User: How can an antibody grip a patch where glutamates and lysines lie among exposed nonpolar side chains? The target is a cupredoxin-like protein from Gammaproteobacteria.

Target: MSTRMIRIFAFAAACVAVAAQADELPAYKLTVTDAGFEPSTLEVTAGQRFRLDVTNASKAPIEFESKPLKKEKIIAAGASTTLEFQALKPGGYKFVNEFRETEKAGQGEIVAH

Starting Fv: VH: QVQLQQSGPGLVKPSGTLSLTCAVSGASLTEEEYWSWVRQSPGRGLEWIGGILTSGSPYYSPSLKSRVTMSVDQPKNQFSLHLTSVTAADTAVYYCARLKRRDLYWGQGTLVTVSS VL: DIQLTQSPSSLSVSVGDRVTITCRASQAIGKNLAWYQQKPGKAPKLLLYAASNLQSGVPSRFSGSGSGTDFTLTISSLQPEDFATYYCQHHGVYPFFGGGTKVEIK

Structure prediction before any mutation:
């Protein structure tokens, strides 16, 4: 009679690999209304990656666009999206609602310190 | 790069429905974009018909709003135009387009003739 | 809704002429205006965006000005390849076109 019960039960403990912390970027909020961006100047920490949670609370689609940050994203009326950014050097980084880019209500800036 | 390829019938009977489809290649319809239809009657100017977001939210020219619908088929990477109750005044070259500030893409154009 | 009125509807001109085309918006639109050139059988080509910014590859004889409701496209010295129809367009959610201006050889 062969003994065949010993080889099968050896790997259950190797499946516990949840030691990594959740990836937590600093999060900033930006709301768009018909009056413009809230806030119109967003202050972030320089040298640190971050998220921006954009909510379009207006009645029209917008396009968040920043040439210096190489970001563009259309956000439907009433929708929200999350944008991720690389660490920024200290300075000002302009952004717009591309559909209203020449109006004050369509302009904003991220300032990194 | 992004290419727009149109399909659909070039002849439509009066009071019928004009239906055109635009297939998008070089980009996926998984990101929100603003897709447009434009027409140009023979010897006349450009007329924006309407636009639609990838998510399906449409925006129609007021002059055509009662007769136009647009839709997006994300799995097929396509968006479509339907114009009802057509007359000879709807005879035109129809273009699908992505009309961004600086990144413009146009379909090849489809002449649609409304005739008995 | 924003309507765009172009004038004139057509021009008869000679090579070397200065050409001026106007576009009036029914409401103030800041500088959210584009200019296009279209030749027969072709899709329109972008010339200028944001009223005055020259698109890459467009000759410097093309210029634009204006803000608010009144806009101008200027061709400083018309070349043979500039005989075409020109359109203004509002850059927005409802991107209506102007009626067009046909520039023809005299």
């Amino acid at each position: 009679m062969s003994t065949r019960m010993i080889r099968i039960f050896a790997f259950a403990a190797a499946c516990v690999a949840v030691a990594a912390q959740a990836d937590e970027l600093p999060a900033y909020k930006l709301t768009v209304t018909d009056a413009g961006f809230e806030p119109s100047t967003l202050e972030v920490t320089a040298g640190q990656r971050f998220r921006l949670d954009v909510t379009n609370a207006s009645k029209a689609p917008i396009e968040f666009e920043s040439k210096p940050l190489k970001k563009e994203k259309i956000i439907a009326a009433g929708a929200s999206t999350t944008l991720e950014f690389q660490a920024l050097k200290p300075g000002g980084y302009k952004f717009v609602n591309e559909f209203r880019e020449t109006e004050k209500a369509g302009q904003g800036e991220i300032v990194a310190h | 790069q992004v290419q727009l390829q149109q399909s659909g019938p070039g002849l439509v009977k009066p009071s019928g429905t004009l239906s055109l489809t635009c297939a998008v290649s070089g980009a996926s319809l998984t990101e929100e974009e603003y897709w447009s239809w434009v027409r140009q009657s023979p010897g006349r100017g450009l007329e924006w018909i309407g636009g639609i977001l990838t998510s399906g939210s449409p925006y129609y020219s007021p002059s055509l709003k009662s007769r136009v619908t647009m839709s997006v088929d994300q799995p097929k990477n396509q968006f479509s135009l339907h114009l009802t109750s057509v007359t000879a005044a709807d005879t035109a070259v129809y273009y699908c387009a992505r009309l961004k500030r600086r990144d413009l893409y146009w379909g090849q154009g489809t002449l649609v003739t409304v005739s008995s | 809704d924003i309507q765009l009125t172009q004038s004139p509807s057509s021009l008869s001109v000679s090579v070397g002429d200065r050409v001026t085309i106007t576009c009036r918006a029914s409401q103030a639109i800041g500088k959210n205006l584009a200019w296009y050139q279209q030749k027969p059988g072709k899709a329109p080509k972008l010339l200028l965006y944001a009223a005055s910014n020259l698109q890459s590859g467009v000759p410097s004889r093309f210029s634009g000005s204006g803000s608010g409701t009144d806009f101008t496209l200027t061709i400083s010295s018309l070349q043979p390849e500039d005989f075409a129809t020109y359109y203004c367009q509002h850059h927005g959610v409802y991107p209506f076109f102007g009626g067009g201006t046909k520039v023809e050889i005299k």

Reply: It has to cover the nonpolar groups without leaving buried charges unpaired. Every structure and outcome here is a computed prediction, not a measurement. Numbering runs sequentially along each chain.

Initially, VH Lys100 forms salt bridges with target Glu63 and Glu72, and VH Arg101 with target Glu65 and Glu101. Nonpolar contacts involve target Pro61, Ile74, Ala76 and Phe99, while CDR-L1 meets target Thr102.

User: What is the expected outcome of VH Leu53Gln with VL His91Tyr and Val93Ile?

Reply: Probably greatly diminished binding. In the baseline, VH Leu53 covers target Pro61 and Ala76, VL His91 hydrogen-bonds to target Glu98, and VL Val93 lies against target Pro61 and Phe99. The variant cannot be placed reliably, so blaming added polarity or bulk is guesswork.

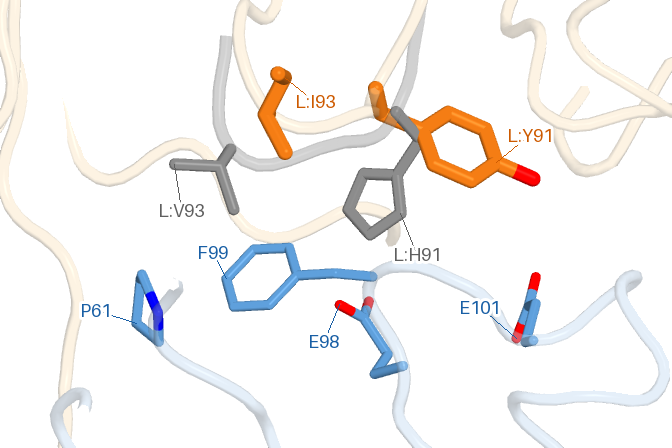
VL Val93Ile and His91Tyr are overlaid on the earlier pose, with old side chains gray, new ones orange, and target Pro61, Glu98, Phe99 and Glu101 blue. Each close-up shows one of several predicted models, with close polar atoms joined by dashes; some don't hold up in repeat predictions, and the text doesn't count them.

User: How would VH Glu32Ile and Arg101Tyr with VL His91Tyr change the interaction?

Reply: They would sharply weaken it, by prediction. VH Glu32 normally rests on target Ile74, and the other mutations replace partners of the target's glutamates. No dependable pose emerges. Both variants so far share VL Tyr91, making it a suspect.

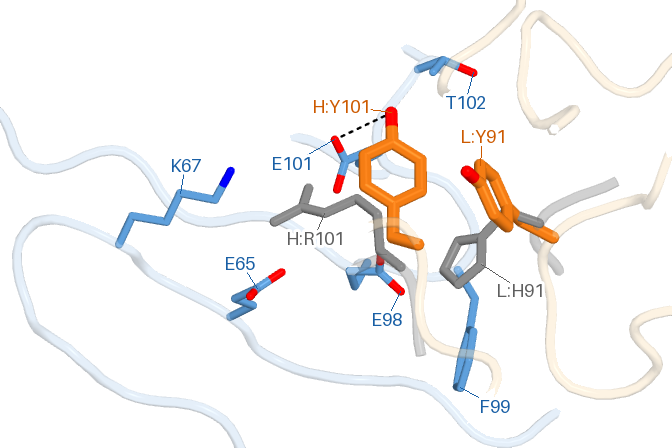
VH Arg101Tyr and VL His91Tyr appear with target Glu65, Lys67, Glu98, Phe99, Glu101 and Thr102.

User: Categorise VH Leu53Ile and Arg102Asp with VL Val93Ile: affinity-enhancing, reducing or neutral?

Reply: Affinity-reducing, as modelled. Both isoleucines keep their predecessors' contacts. In CDR-H3, Arg102 has no lasting partner, whereas Asp102 pairs with target Lys67 but approaches target Glu65 and Glu98. Repulsion may outweigh the new salt bridge.

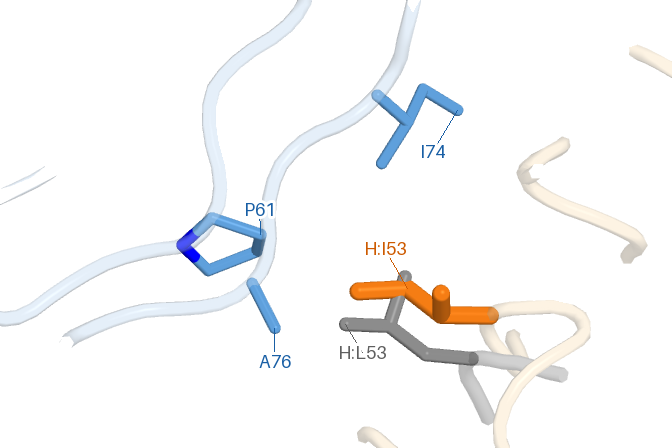
VH Leu53Ile is shown beside target Pro61, Ile74 and Ala76.

User: If the baseline acquires VH Glu33Gln and Arg102Leu with VL Asn32Ser, which way does binding move?

Reply: Upward, most likely, and this becomes the baseline. VH Leu102 gains contact with target Glu101, smaller VL Ser32 keeps the hydrogen bond to target Thr102, and VH residue 33 still just grazes target Ile74.

Elsewhere, VH Tyr34 trades target Phe99 for Pro61, VH Leu99 reaches Phe99, and VH Tyr59 bonds to the target's Ala77 backbone, while VH Lys100 loses target Glu63. No single mutation can claim the gain.

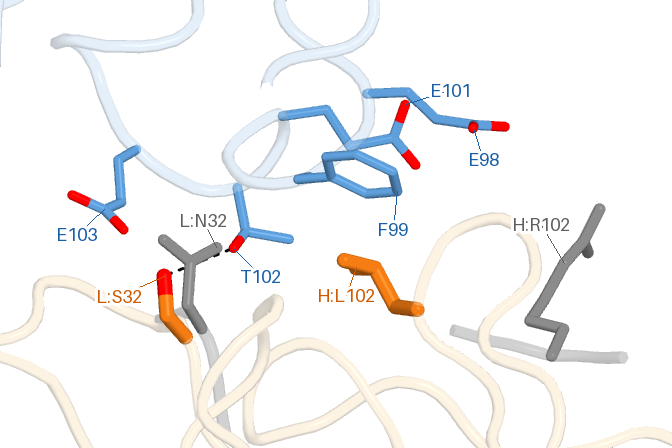
VL Asn32Ser and VH Arg102Leu appear near target Glu98, Phe99 and Glu101 to Glu103, with the old binder overlaid on the new pose.

User: Should I expect VH Ser57Phe, Arg101Lys and Leu102Gln to boost binding?

Reply: No, expect a decline. VH Arg101 now bridges target Glu65, Glu98 and Glu101, but lysine keeps only the last and remains near target Lys67. VH Gln102 gives up target Glu101, and VH Phe57 loses serine's faint touch on target Ala76. The combined losses may explain it.

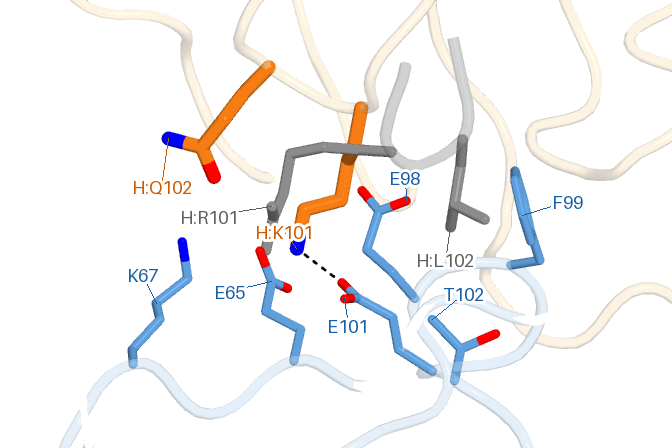
VH Arg101Lys and Leu102Gln are drawn with target Glu65, Lys67, Glu98, Phe99, Glu101 and Thr102.

User: Is binding preserved, improved or reduced following VL Gly30Asn and His91Tyr?

Reply: Reduced, in the prediction. Neither original residue has a persistent contact in this baseline. VL Asn30 reaches target Thr102 and VL Tyr91 brushes target Phe99 and Thr102, but the pose shifts, separating VL Tyr94 from target Lys59 and Ala60. The larger ring may be hard to accommodate.

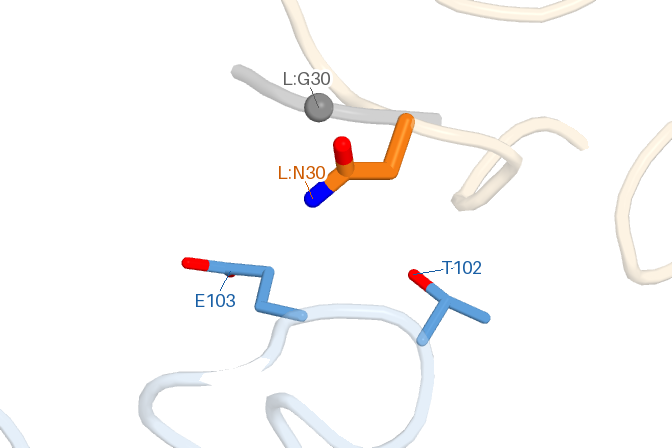
VL Gly30Asn is shown with target Thr102 and Glu103.

User: What outcome is expected from VH Thr54Ser and Leu102Arg with VL Ala50Pro?

Reply: Probably improved binding, so all are carried forward. The mutated residues explain little: VH residue 54 stays off the target, VL residue 50 still skims target Thr102, and the restored VH Arg102 exchanges contact with target Glu101 for proximity to positive Lys67.

The benefit may be indirect. VH Tyr34 regains target Phe99, VH Lys100 regains target Glu63, and VL Lys31 makes a backbone hydrogen bond with target Thr102, although VH Tyr59 loses its bond to target Ala77.

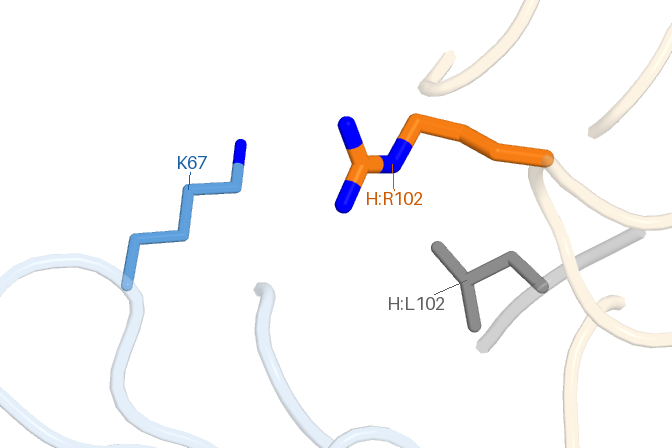
VH Leu102Arg appears beside target Lys67, with the old binder overlaid on the new pose.

User: How would VH Gln33Val and Tyr59Arg with VL Tyr49Arg affect the interaction?

Reply: They are predicted to weaken it severely. VH Gln33 is peripheral, but VH Tyr59 lies on target Pro61, and framework VL Tyr49 both contacts and hydrogen-bonds to target Glu101. Flexible arginines may be poor substitutes for these rings, though the variant's placement is too uncertain to tell.

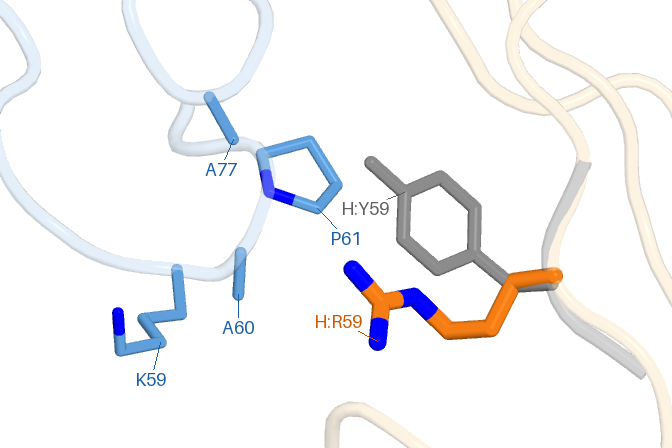
VH Tyr59Arg is overlaid on the earlier pose near target Lys59, Ala60, Pro61 and Ala77.

User: Which category fits VH Tyr34Phe with Leu53Asn?

Reply: Strongly affinity-reducing, as computed. VH Phe34 keeps target Phe99 and adds Pro61 and Ile74, but VH Asn53 abandons target Pro61 and Ala76. VL His91 also loses a backbone hydrogen bond with target Glu98. A short polar amide plausibly covers this nonpolar patch poorly, although the missing tyrosine hydroxyl could matter too.

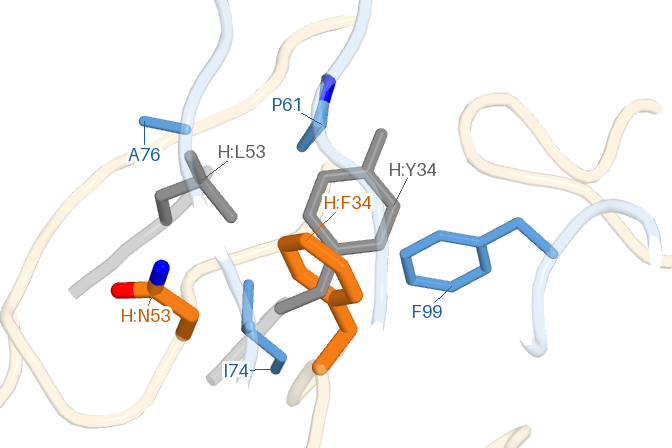
VH Tyr34Phe and Leu53Asn are shown among target Pro61, Ile74, Ala76 and Phe99.

User: Suppose the baseline takes VH Tyr59Phe with VL Ser32Gly and Tyr49His. Where does binding go?

Reply: Downward, most likely. VH Phe59 still covers target Pro61. VL Gly32 keeps the backbone bond with target Thr102 but lacks serine's side-chain bond, and VL His49 hardly reaches target Glu101. The VL losses seem the likelier cause.

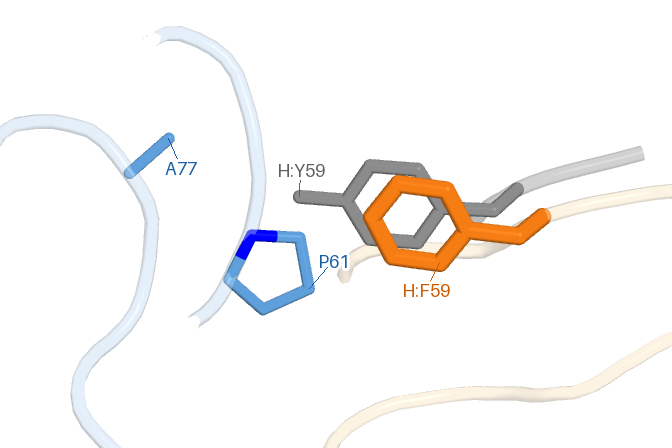
VH Tyr59Phe is drawn with target Pro61 and Ala77.

User: Should I expect a boost from VH Tyr59Phe with VL Lys31Gly?

Reply: No, expect essentially no change, so the baseline stays. The ring still meets target Pro61, and VL Gly31 retains the backbone bond with target Thr102 despite losing lysine's packing. The VH hydroxyl looks dispensable, which supports blaming the previous decline on VL.

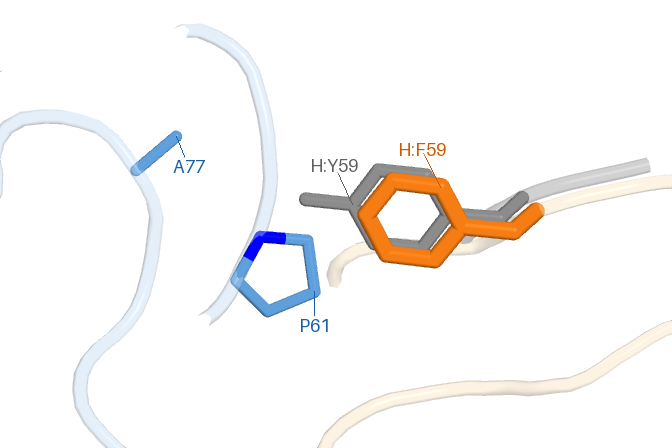
VH Tyr59Phe appears next to target Pro61 and Ala77.

User: Do VH Arg101Ile and VL Gly30Asn preserve, improve or reduce binding?

Reply: They improve predicted binding, giving a new baseline. VH Ile101 surrenders the salt bridges to target Glu65, Glu98 and Glu101, but removes a positive charge near target Lys67. VL Asn30 settles against target Thr102, which glycine only grazes, while VL Lys31 and Ser32 lose their backbone bonds there.

Reduced repulsion or the new packing could be responsible. Either way, those salt bridges are not essential, and Asn30's presence here further implicates VL Tyr91 in their earlier joint decline.

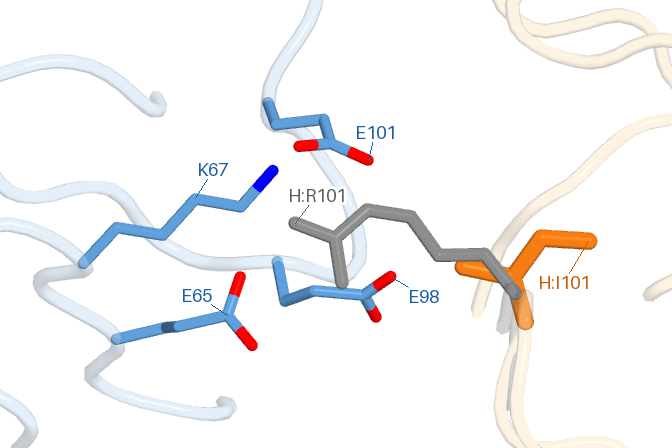
VH Arg101Ile is shown with target Glu65, Lys67, Glu98 and Glu101.

User: What is the likely outcome of VL Ile29Pro, Tyr49Met and Gly92Leu?

Reply: Probably much diminished binding. VL Met49 loses tyrosine's hold on target Glu101, and VL Pro29 loses a slight contact with target Thr102. VL Leu92 presses on target Phe99, which glycine merely skims, but neighbouring VL His91 loses its hydrogen bonds to target Glu98. Added bulk may displace CDR-L3.

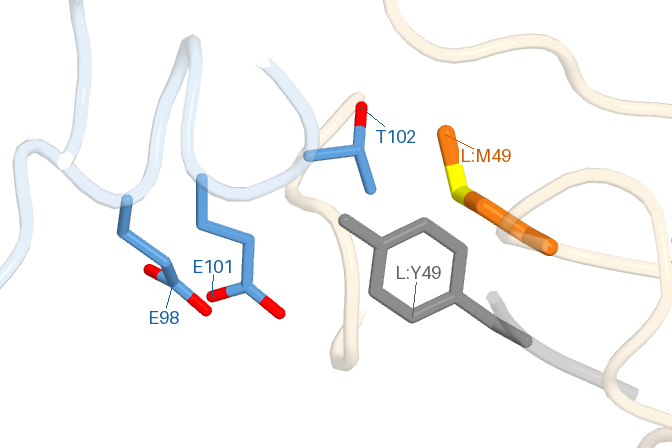
VL Tyr49Met appears with target Glu98, Glu101 and Thr102.

User: How would VH Ile101Tyr with VL Gly92Val and Val93Leu alter the interaction?

Reply: They would weaken it greatly, according to the prediction. VH Tyr101 loses isoleucine's light contacts and finds no stable partner. VL Val92 meets target Phe99, and VL Leu93 keeps target Pro61 and Phe99. However, VH Tyr34 leaves Phe99, VL Ser32 loses its bond to target Thr102, and VL Tyr49 its packing against target Glu101. Crowding is again plausible.

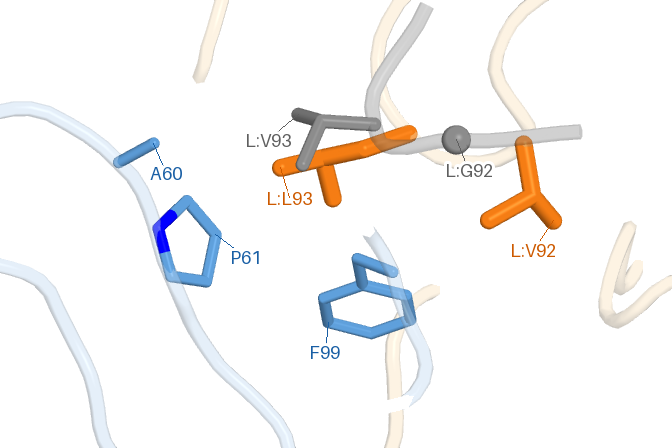
VL Val93Leu and Gly92Val are drawn beside target Ala60, Pro61 and Phe99.

User: How would you categorise VH Glu32Phe with VL Gly92Val and Val93Met?

Reply: Strongly affinity-reducing, by prediction. These enlarge side chains facing target Ile74, Pro61 and Phe99, and no trustworthy pose results. Every replacement of VL Gly92 accompanies a large decline, suggesting limited room, though none is tested alone.

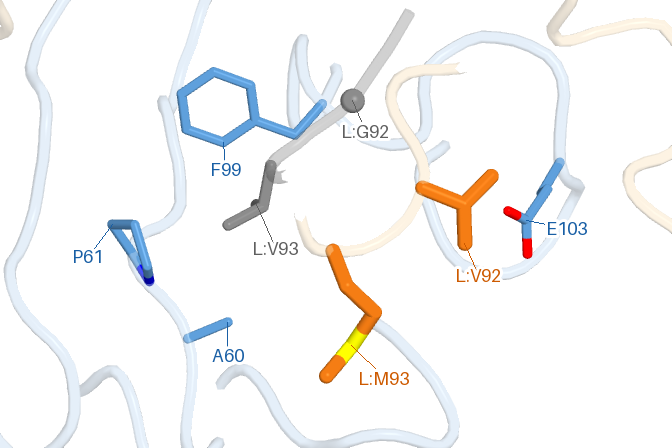
VL Val93Met and Gly92Val are shown near target Ala60, Pro61, Phe99 and Glu103.

User: Which design is best overall, and what does this target want?

Reply: The best carries VH Glu33Gln, Thr54Ser and Arg101Ile with VL Gly30Asn, Asn32Ser and Ala50Pro. Its predicted binding is far better than the start's, with a confidently modelled interface.

Final Fv: VH: QVQLQQSGPGLVKPSGTLSLTCAVSGASLTEEQYWSWVRQSPGRGLEWIGGILSSGSPYYSPSLKSRVTMSVDQPKNQFSLHLTSVTAADTAVYYCARLKIRDLYWGQGTLVTVSS VL: DIQLTQSPSSLSVSVGDRVTITCRASQAINKSLAWYQQKPGKAPKLLLYPASNLQSGVPSRFSGSGSGTDFTLTISSLQPEDFATYYCQHHGVYPFFGGGTKVEIK

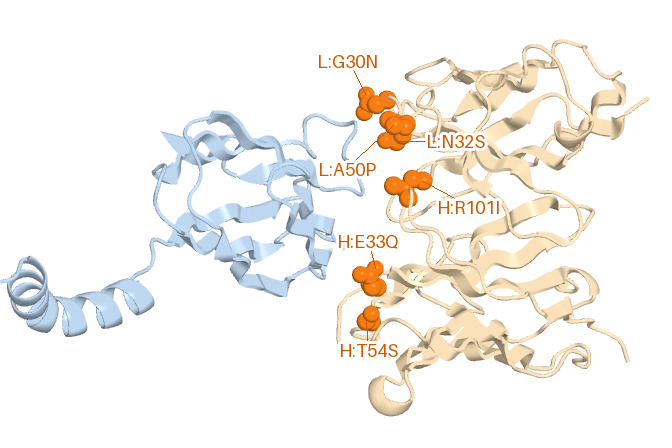
The final complex shows the target in pale blue, the binder in pale orange, and side chains differing from the start as orange spheres.

The predictions favor close-fitting nonpolar cover over target Pro61, Ala76 and Phe99: leucine at VH 53, aromatic rings at VH 34 and 59, and valine at VL 93. VH Glu32 remains against target Ile74.

They favor positive VH Lys100 for target Glu63 and Glu72, and VH Arg102 for target Glu101, while VH 101 can be isoleucine. VL supplies hydrogen bonds from Tyr49 to target Glu101, His91 to target Glu98, and Ser32 to target Thr102, with VL Asn30 resting alongside.

With the caution that mutations always come in combination, they disfavor polar amides at VH 53, tyrosine at VH 101, aspartate at VH 102, replacing VL Tyr49, and larger side chains at VL 91 to 93.